# Designing a minibinder for a four helix bundle protein from the PVC group

Target sequence: MLAEKIERIEDLAVYQTFRKLADEVEKVSREYGLSYRWLRNQTLQASESACAHLTDSAYVEFTSGFLKALYRSRSEARGTMTHLASARDADLLKGGDSLIGRYENAVAELGRLIRHVEEAIELRSMSTRSLHLKKDEKHGATTAAVHHGQAWALPVQA

Starting binder sequence: SEAEIIRFVVRQTAKQFVRERLEAGITDPAEIARSAVEFYRRLRGKRKELPAAERRRIVEVFGREAREAVAASQ

Structure prediction before any mutation:
Amino acid sequence: MLAEKIERIEDLAVYQTFRKLADEVEKVSREYGLSYRWLRNQTLQASESACAHLTDSAYVEFTSGFLKALYRSRSEARGTMTHLASARDADLLKGGDSLIGRYENAVAELGRLIRHVEEAIELRSMSTRSLHLKKDEKHGATTAAVHHGQAWALPVQA
Amino acid sequence: SEAEIIRFVVRQTAKQFVRERLEAGITDPAEIARSAVEFYRRLRGKRKELPAAERRRIVEVFGREAREAVAASQ
Repeated sequence: MLAEKIERIEDLAVYQTFRKLADEVEKVSREYGLSYRWLRNQTLQASESACAHLTDSAYVEFTSGFLKALYRSRSEARGTMTHLASARDADLLKGGDSLIGRYENAVAELGRLIRHVEEAIELRSMSTRSLHLKKDEKHGATTAAVHHGQAWALPVQA
Repeated sequence: SEAEIIRFVVRQTAKQFVRERLEAGITDPAEIARSAVEFYRRLRGKRKELPAAERRRIVEVFGREAREAVAASQ
């Protein structure tokens, strides 16, 4: 039996949740009225940009540019929450607190991804240095990389 | 889930590790896997050993990525 593979960021639950929430924003914002078309447009742009920045992974490479894209996705998702709060406060949005809360949970999950990517970038720089340096006892352990490497090398406890 | 995130990050990191070794001329997947084991052993500190299960998992993950990368190149 073949194991399910996570190959791209789109395969992660966090992306699928962002996608689902953006679709819900599009649906609920249709009910805003013409007087609030500007708020609908801002909310849609932020929610879609959050998804787009996640899939702007390009890759395979955990670079500073990739991490910056993750930060931008988080910023856009928080902006979406702000716009939803405005719509809720203007009585445009039924169930706004629930939708905002689900966005907040998704942002927390993105924060976990960001943390792991940040640690992986640090580990990569140490790995690259190790490849290029001759024998040098100074690049033994570092505290942050050792912590991440131990947890990382042992996948989910079984 | 965090387990899902960890698996994704581990795989991408292994791919990057392998690519850098291939670019440096290290093309034997077993050698690449051994270098990954040594890298993680050194993270624990001088003269420390990896638990056997951790070593096997590193060999499995990095060896698989190395074999896939070599196969994709020819």

All structures and binding effects here are computed, and none has been checked by experiment.

## 1. Ser1Tyr+Gln12Trp+Thr13Ile

Problem: The starting binder is the reference. Its Ser1 makes a backbone hydrogen bond with target Glu109, Gln12 meets target Val60 and Phe62, and Thr13 only grazes the target. Is Ser1Tyr+Gln12Trp+Thr13Ile a predicted upgrade or downgrade?

Solution: A large predicted downgrade. The binder shifts, Trp12 moves to target Phe66, Val117 and Ile121, and binder Phe8 loses target Phe62. The added bulk may displace the first helix.

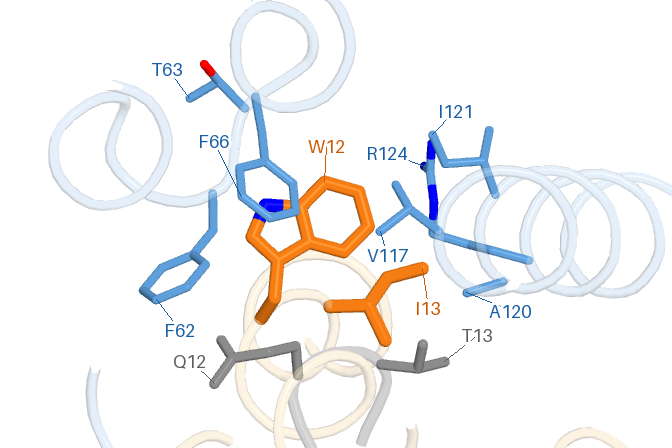
Gln12Trp and Thr13Ile near target Phe62, Phe66 and Arg124, with old side chains gray, new ones orange and target residues blue. Here and below, any dashes link polar atoms that lie close in one sampled model; only those that persist from model to model count as bonds in the text.

## 2. Phe8Ile+Tyr40Phe+Glu54Met

Problem: Binder Phe8 nestles among target Ile6, Arg8, Ile9, Leu12, Phe62 and Leu113. Binder Tyr40 and Glu54 touch the target's tail around Trp152. True or false: Phe8Ile+Tyr40Phe+Glu54Met boosts predicted affinity.

Solution: False; predicted affinity falls sharply, and no reliable complex emerges. Isoleucine may underfill the ring's mostly hydrophobic pocket, though the other edits could contribute.

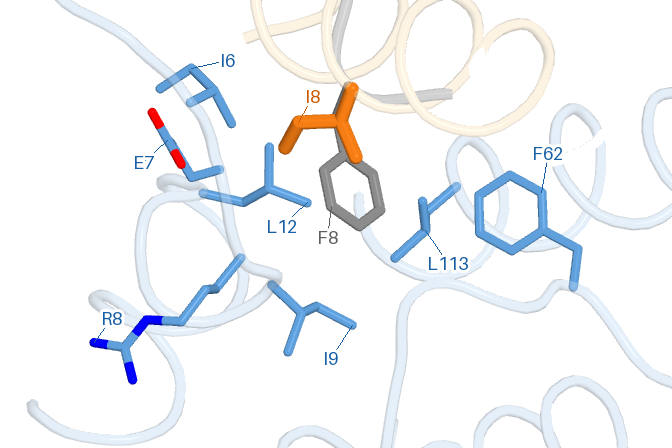
Phe8Ile overlaid on the reference pose, with target Ile6, Ile9, Leu12, Phe62 and Leu113.

## 3. Glu20Asp

Problem: Binder Glu20 forms a salt bridge with target Arg124 and a hydrogen bond with target Thr128. What does Glu20Asp do to predicted affinity?

Solution: Raises it, and this variant becomes the reference. Asp20 keeps the salt bridge but gives up the hydrogen bond. A shorter, less flexible side chain may hold the charge pair at lower cost.

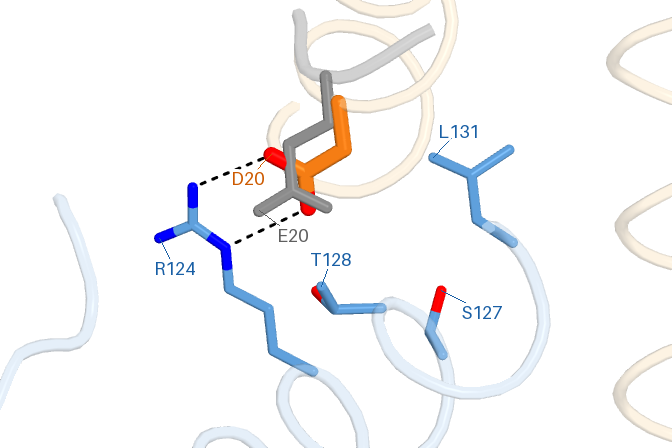
Glu20Asp with target Arg124, Ser127 and Thr128.

## 4. Phe8Tyr+Val10Trp+Asp20Trp

Problem: Binder Phe8 fills its pocket, Val10 touches target Trp152, and Asp20 pairs with target Arg124. Estimate whether Phe8Tyr+Val10Trp+Asp20Trp improves, impairs or maintains binding.

Solution: It is predicted to impair binding severely. The binder moves, and although Tyr8 stays in the pocket, Trp10 finds no lasting partner and Trp20 trades the salt bridge for target Trp152. The lost charge pair is one plausible cause.

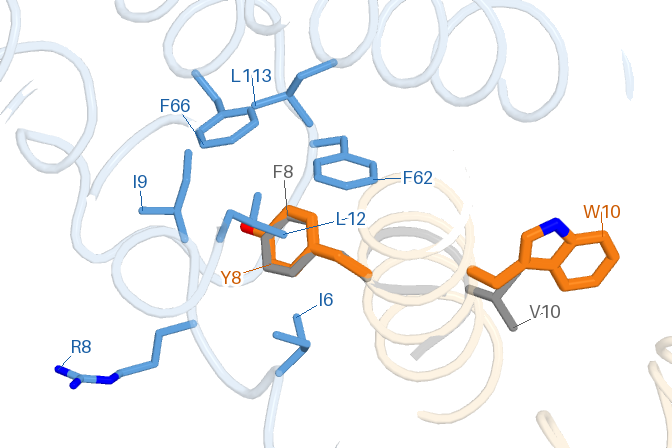
Phe8Tyr and Val10Trp with target Ile9, Leu12, Phe62 and Leu113.

## 5. Val9Lys+Arg21Glu+Tyr40Lys

Problem: Binder Val9 lies against target Phe62 and His116. Binder Arg21 hydrogen-bonds to target Ser127 and touches Leu131, while binder Tyr40 meets target Trp152. How does Val9Lys+Arg21Glu+Tyr40Lys alter the modelled interaction?

Solution: The modelled interaction is greatly diminished, with no dependable placement of the binder. Burying lysine's charge at position 9 is a likely cost, but it is not tested alone.

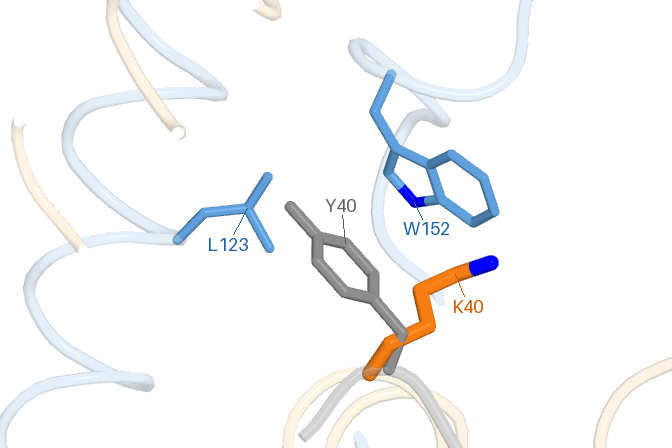
Tyr40Lys overlaid on the reference pose, with target Leu123 and Trp152.

## 6. Lys46Ser

Problem: Binder Lys46 sits in a loop without lasting target contact. Up, down or flat: how does Lys46Ser affect predicted binding?

Solution: Down, by a wide margin. Ser46 also has no regular partner. Binder Arg21 loses its bond to the backbone of target Ser127, and contacts with the target's tail appear, but these changes do not explain so large a predicted drop.

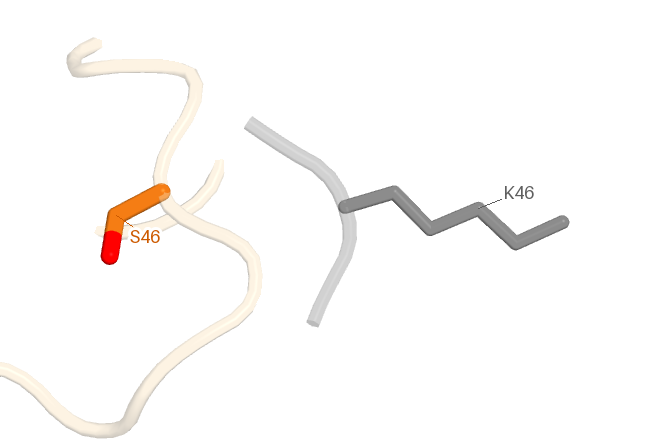
Lys46Ser with the old binder overlaid on the new pose and no target residue near enough to draw.

## 7. Phe8Asn

Problem: Binder Phe8 is surrounded by target side chains including Ile6, Ile9, Leu12, Val60, Phe62 and Leu113. Is Phe8Asn a predicted upgrade or downgrade?

Solution: A steep predicted downgrade, leaving no trustworthy pose. This lone edit suggests that the ring is an anchor, which a small polar amide cannot replace among greasy neighbours.

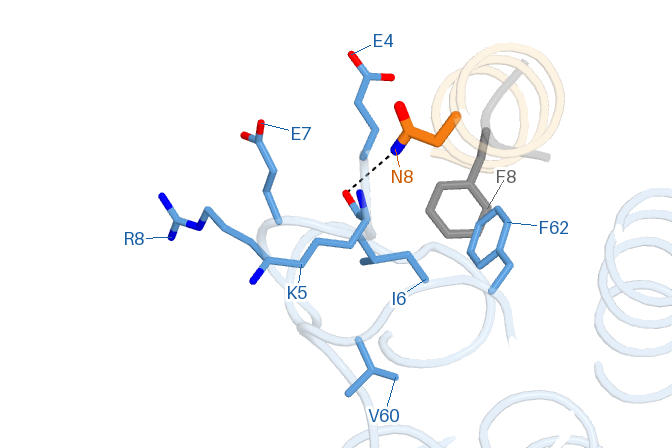
Phe8Asn with target Ile6, Arg8, Val60 and Phe62.

## 8. Ile5Leu+Gln12Phe+Arg21His

Problem: Binder Ile5 rests against target Glu109, Arg112, Leu113 and His116. Binder Gln12 meets target Val60 and Phe62, and binder Arg21 engages target Ser127 and Leu131. True or false: Ile5Leu+Gln12Phe+Arg21His boosts predicted affinity.

Solution: False; predicted affinity plunges. In a shifted pose, Leu5 exchanges target Glu109 for Leu12, binder Phe8 and Phe12 both miss target Phe62, and His21 retains only target Leu131. The first helix appears to sit less well.

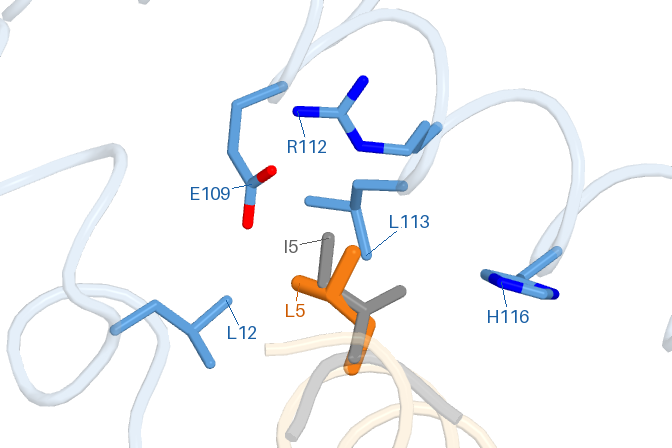
Ile5Leu with target Leu12, Glu109, Arg112, Leu113 and His116.

## 9. Gln12Asp

Problem: Binder Gln12 lies beside target Val60 and Phe62. What does Gln12Asp do to predicted affinity?

Solution: Lowers it. The binder shifts, Asp12 keeps only target Phe62, and binder Arg11 loses its salt bridge with target Glu7. A carboxylate probably suits this hydrophobic patch poorly, especially with target Glu7 and Glu61 nearby.

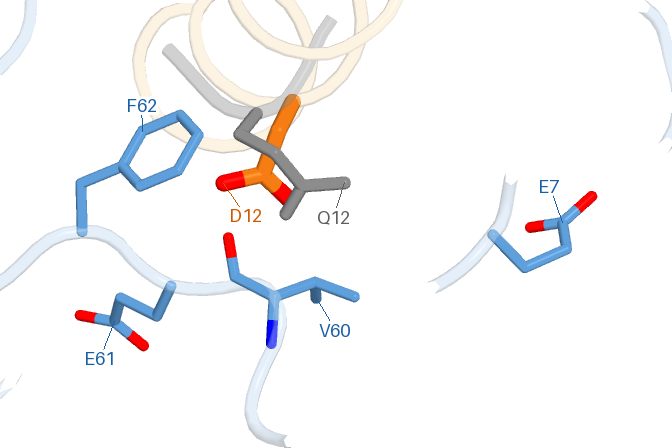
Gln12Asp with target Glu7, Val60, Glu61 and Phe62.

## 10. Gln12Met

Problem: The reference still has Gln12 against target Val60 and Phe62. Estimate whether Gln12Met improves, impairs or maintains binding.

Solution: It is predicted to maintain binding, and the reference stays. Met12 touches the same residues, and binder Gln16 gains a hydrogen bond to target Arg124. An uncharged chain of similar length seems to serve equally well.

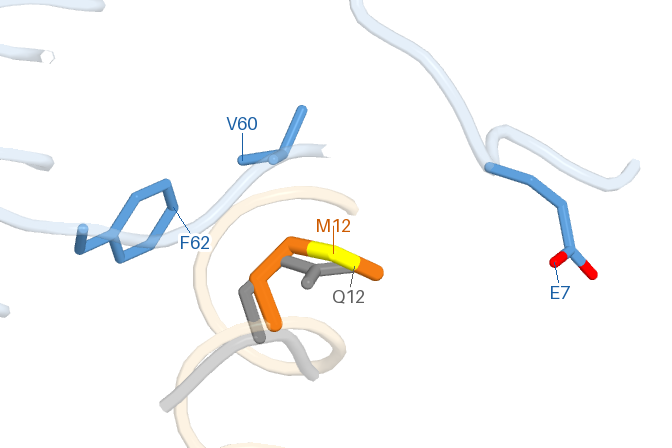
Gln12Met with target Glu7, Val60 and Phe62.

## 11. Val9Phe+Val10Tyr+Asp20Trp

Problem: Binder Val9 contacts target Phe62 and His116, binder Val10 contacts target Trp152, and binder Asp20 pairs with target Arg124. How does Val9Phe+Val10Tyr+Asp20Trp alter the modelled interaction?

Solution: The modelled interaction is much diminished, and no convincing complex forms. Crowding by the rings and removal of the salt bridge could both contribute.

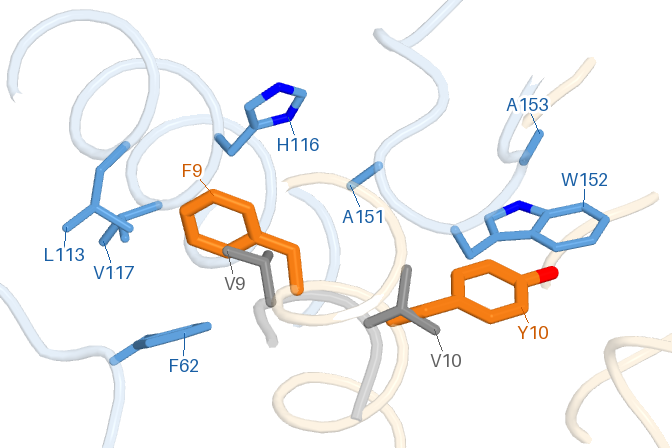
Val9Phe and Val10Tyr overlaid on the reference pose, with target Phe62, His116 and Trp152.

## 12. Asp20Gln

Problem: Binder Asp20 forms a salt bridge with target Arg124. Up, down or flat: how does Asp20Gln affect predicted binding?

Solution: Far down. Gln20 hydrogen-bonds to target Ser127 and Thr128 instead, while binder Gln16 loses target Glu61 and Phe62. Neutral hydrogen bonds apparently cannot replace the charge pair that both aspartate and glutamate offer.

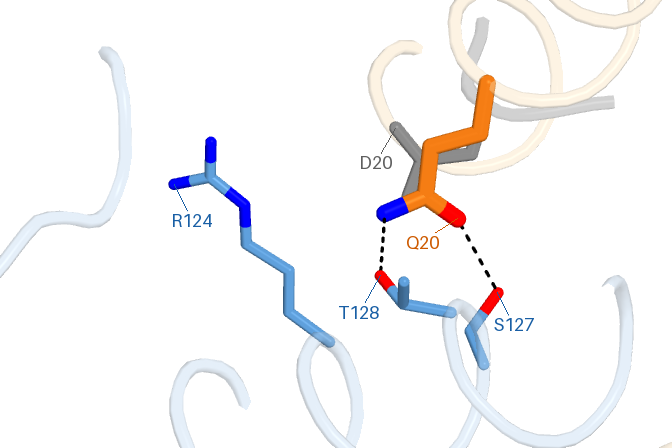
Asp20Gln with target Arg124, Ser127 and Thr128.

## 13. Ile5Tyr+Val10Leu+Ala24Pro

Problem: Binder Ile5 lies along the target helix from Glu109 to His116. Binder Val10 touches target Trp152, and binder Ala24 touches target Leu131. Is Ile5Tyr+Val10Leu+Ala24Pro a predicted upgrade or downgrade?

Solution: A major predicted downgrade. Tyr5 reaches target Leu12 and Val14 and hydrogen-bonds to Glu109, but loses His116. Neither Leu10 nor Pro24 holds a contact. Proline may also disturb the helix, so the cause remains uncertain.

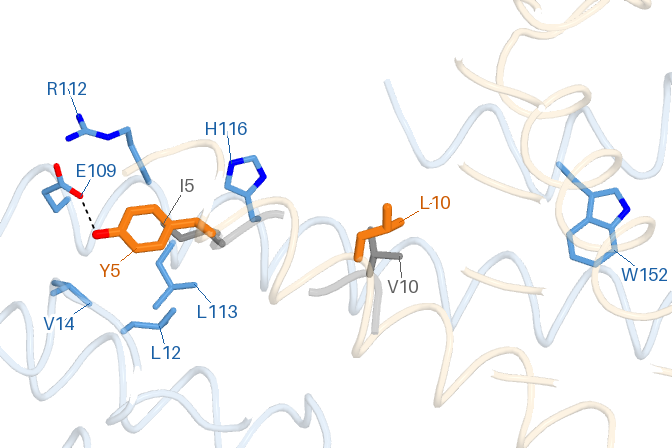
Ile5Tyr and Val10Leu with target Leu12, Glu109, His116 and Trp152.

## 14. Glu4Gln+Gln12Phe+Arg21His

Problem: Binder Glu4 touches target Ile6 and Leu12 and hydrogen-bonds to the backbone of Ala13. Binder Gln12 meets target Val60 and Phe62, and binder Arg21 engages target Ser127 and Leu131. True or false: Glu4Gln+Gln12Phe+Arg21His boosts predicted affinity.

Solution: True; predicted affinity rises, and all three edits enter the reference. Gln4 preserves the old contacts, Phe12 adds target Glu7, and His21 keeps only target Leu131. As the pose shifts, binder Arg11 bonds to the backbone of target Ile6, and binder Thr13 meets target Ala120.

Variant 8 shares Gln12Phe+Arg21His, so the contrast points to Ile5Leu hurting, Glu4Gln helping, or both. Removing a charge near target Asp11 may be favorable.

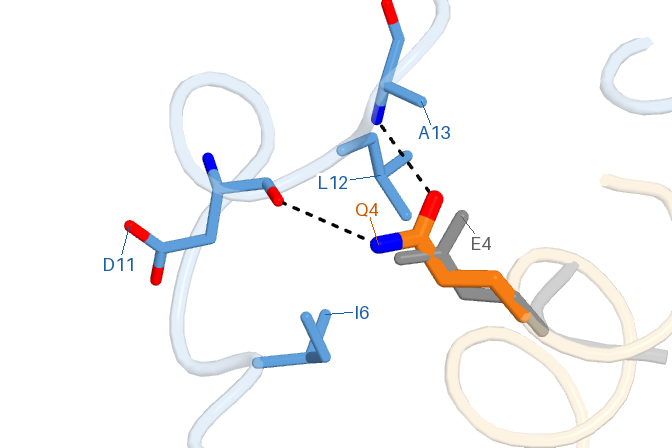
Glu4Gln with target Ile6, Asp11, Leu12 and Ala13.

## 15. Arg7Lys

Problem: Binder Arg7 only brushes target Glu4. What does Arg7Lys do to predicted affinity?

Solution: Nothing meaningful; predicted affinity holds steady and the reference stays. Lys7 has no persistent partner. The edit keeps the positive charge and probably sacrifices little.

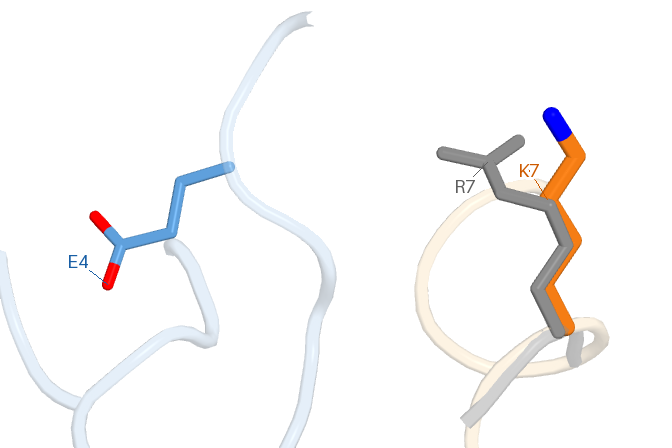
Arg7Lys with target Glu4.

## 16. Gln4Phe

Problem: Binder Gln4 touches target Ile6 and Leu12 and hydrogen-bonds to the backbone of Ala13. Estimate whether Gln4Phe improves, impairs or maintains binding.

Solution: It is predicted to impair binding greatly. Phe4 retains only target Leu12, the pose moves, and binder Ser1 and Ile5 lose target Glu109. The ring cannot make the hydrogen bond that glutamate and glutamine provide, which may loosen this end of the helix.

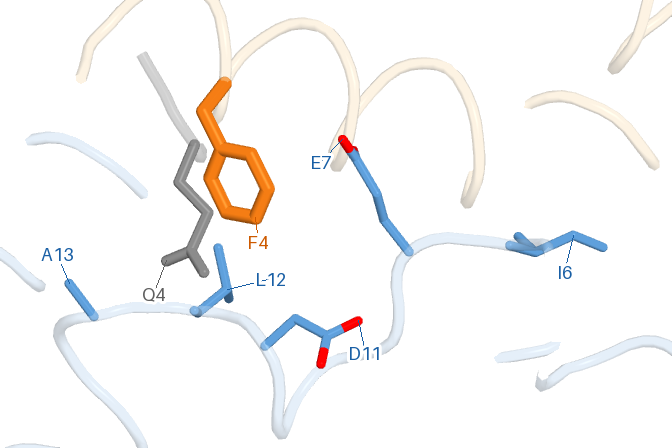
Gln4Phe with target Ile6, Leu12 and Ala13.

## 17. Phe12Ile

Problem: Binder Phe12 contacts target Glu7, Val60 and Phe62. How does Phe12Ile alter the modelled interaction?

Solution: Its predicted strength is essentially unaltered, so the reference keeps Phe12. Ile12 touches only target Phe62, and binder Arg11 loses its salt bridge with target Glu7. An aromatic ring here appears dispensable.

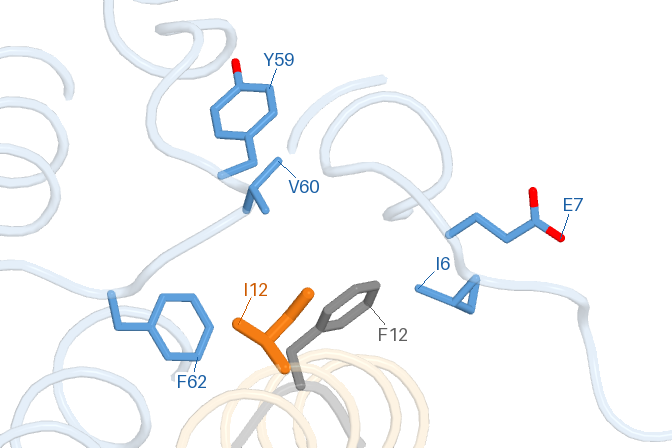
Phe12Ile with target Glu7, Val60 and Phe62.

## What the predictions favor

The best design is variant 14, carrying Glu4Gln+Gln12Phe+Glu20Asp+Arg21His, and it is predicted to bind far better than the starting binder.

Final sequence: SEAQIIRFVVRFTAKQFVRDHLEAGITDPAEIARSAVEFYRRLRGKRKELPAAERRRIVEVFGREAREAVAASQ

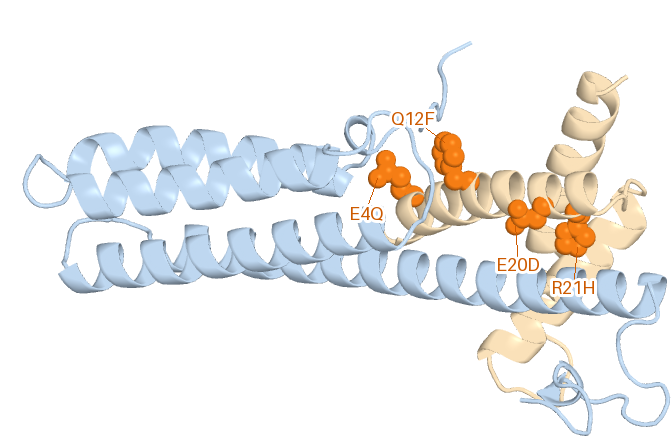
The final complex, with the target pale blue, the binder pale orange and side chains that differ from the start as orange spheres.

The binder's first helix carries most of the modelled interface. The predictions favor phenylalanine at position 8, in the pocket around target Ile9, Leu12, Phe62 and Leu113. They also favor a side chain at position 4 that can hydrogen-bond to the backbone of target Ala13, and a negative charge at position 20, preferably aspartate, facing target Arg124.

Position 12, beside target Phe62, is more forgiving: methionine matches glutamine, and isoleucine matches phenylalanine. Compact hydrophobic Ile5 and Val9 seem worth keeping, although they are only changed alongside other edits. Binder Phe39 and Leu43 add contact from the second helix around target Leu123 and Met126.

The predictions argue against a small polar residue at position 8, a bulky ring at 4, an acid at 12 and loss of charge at 20. Combinations that add several large aromatics to the first helix also fare badly, and Lys46Ser warns that a residue outside the interface is not automatically safe to change.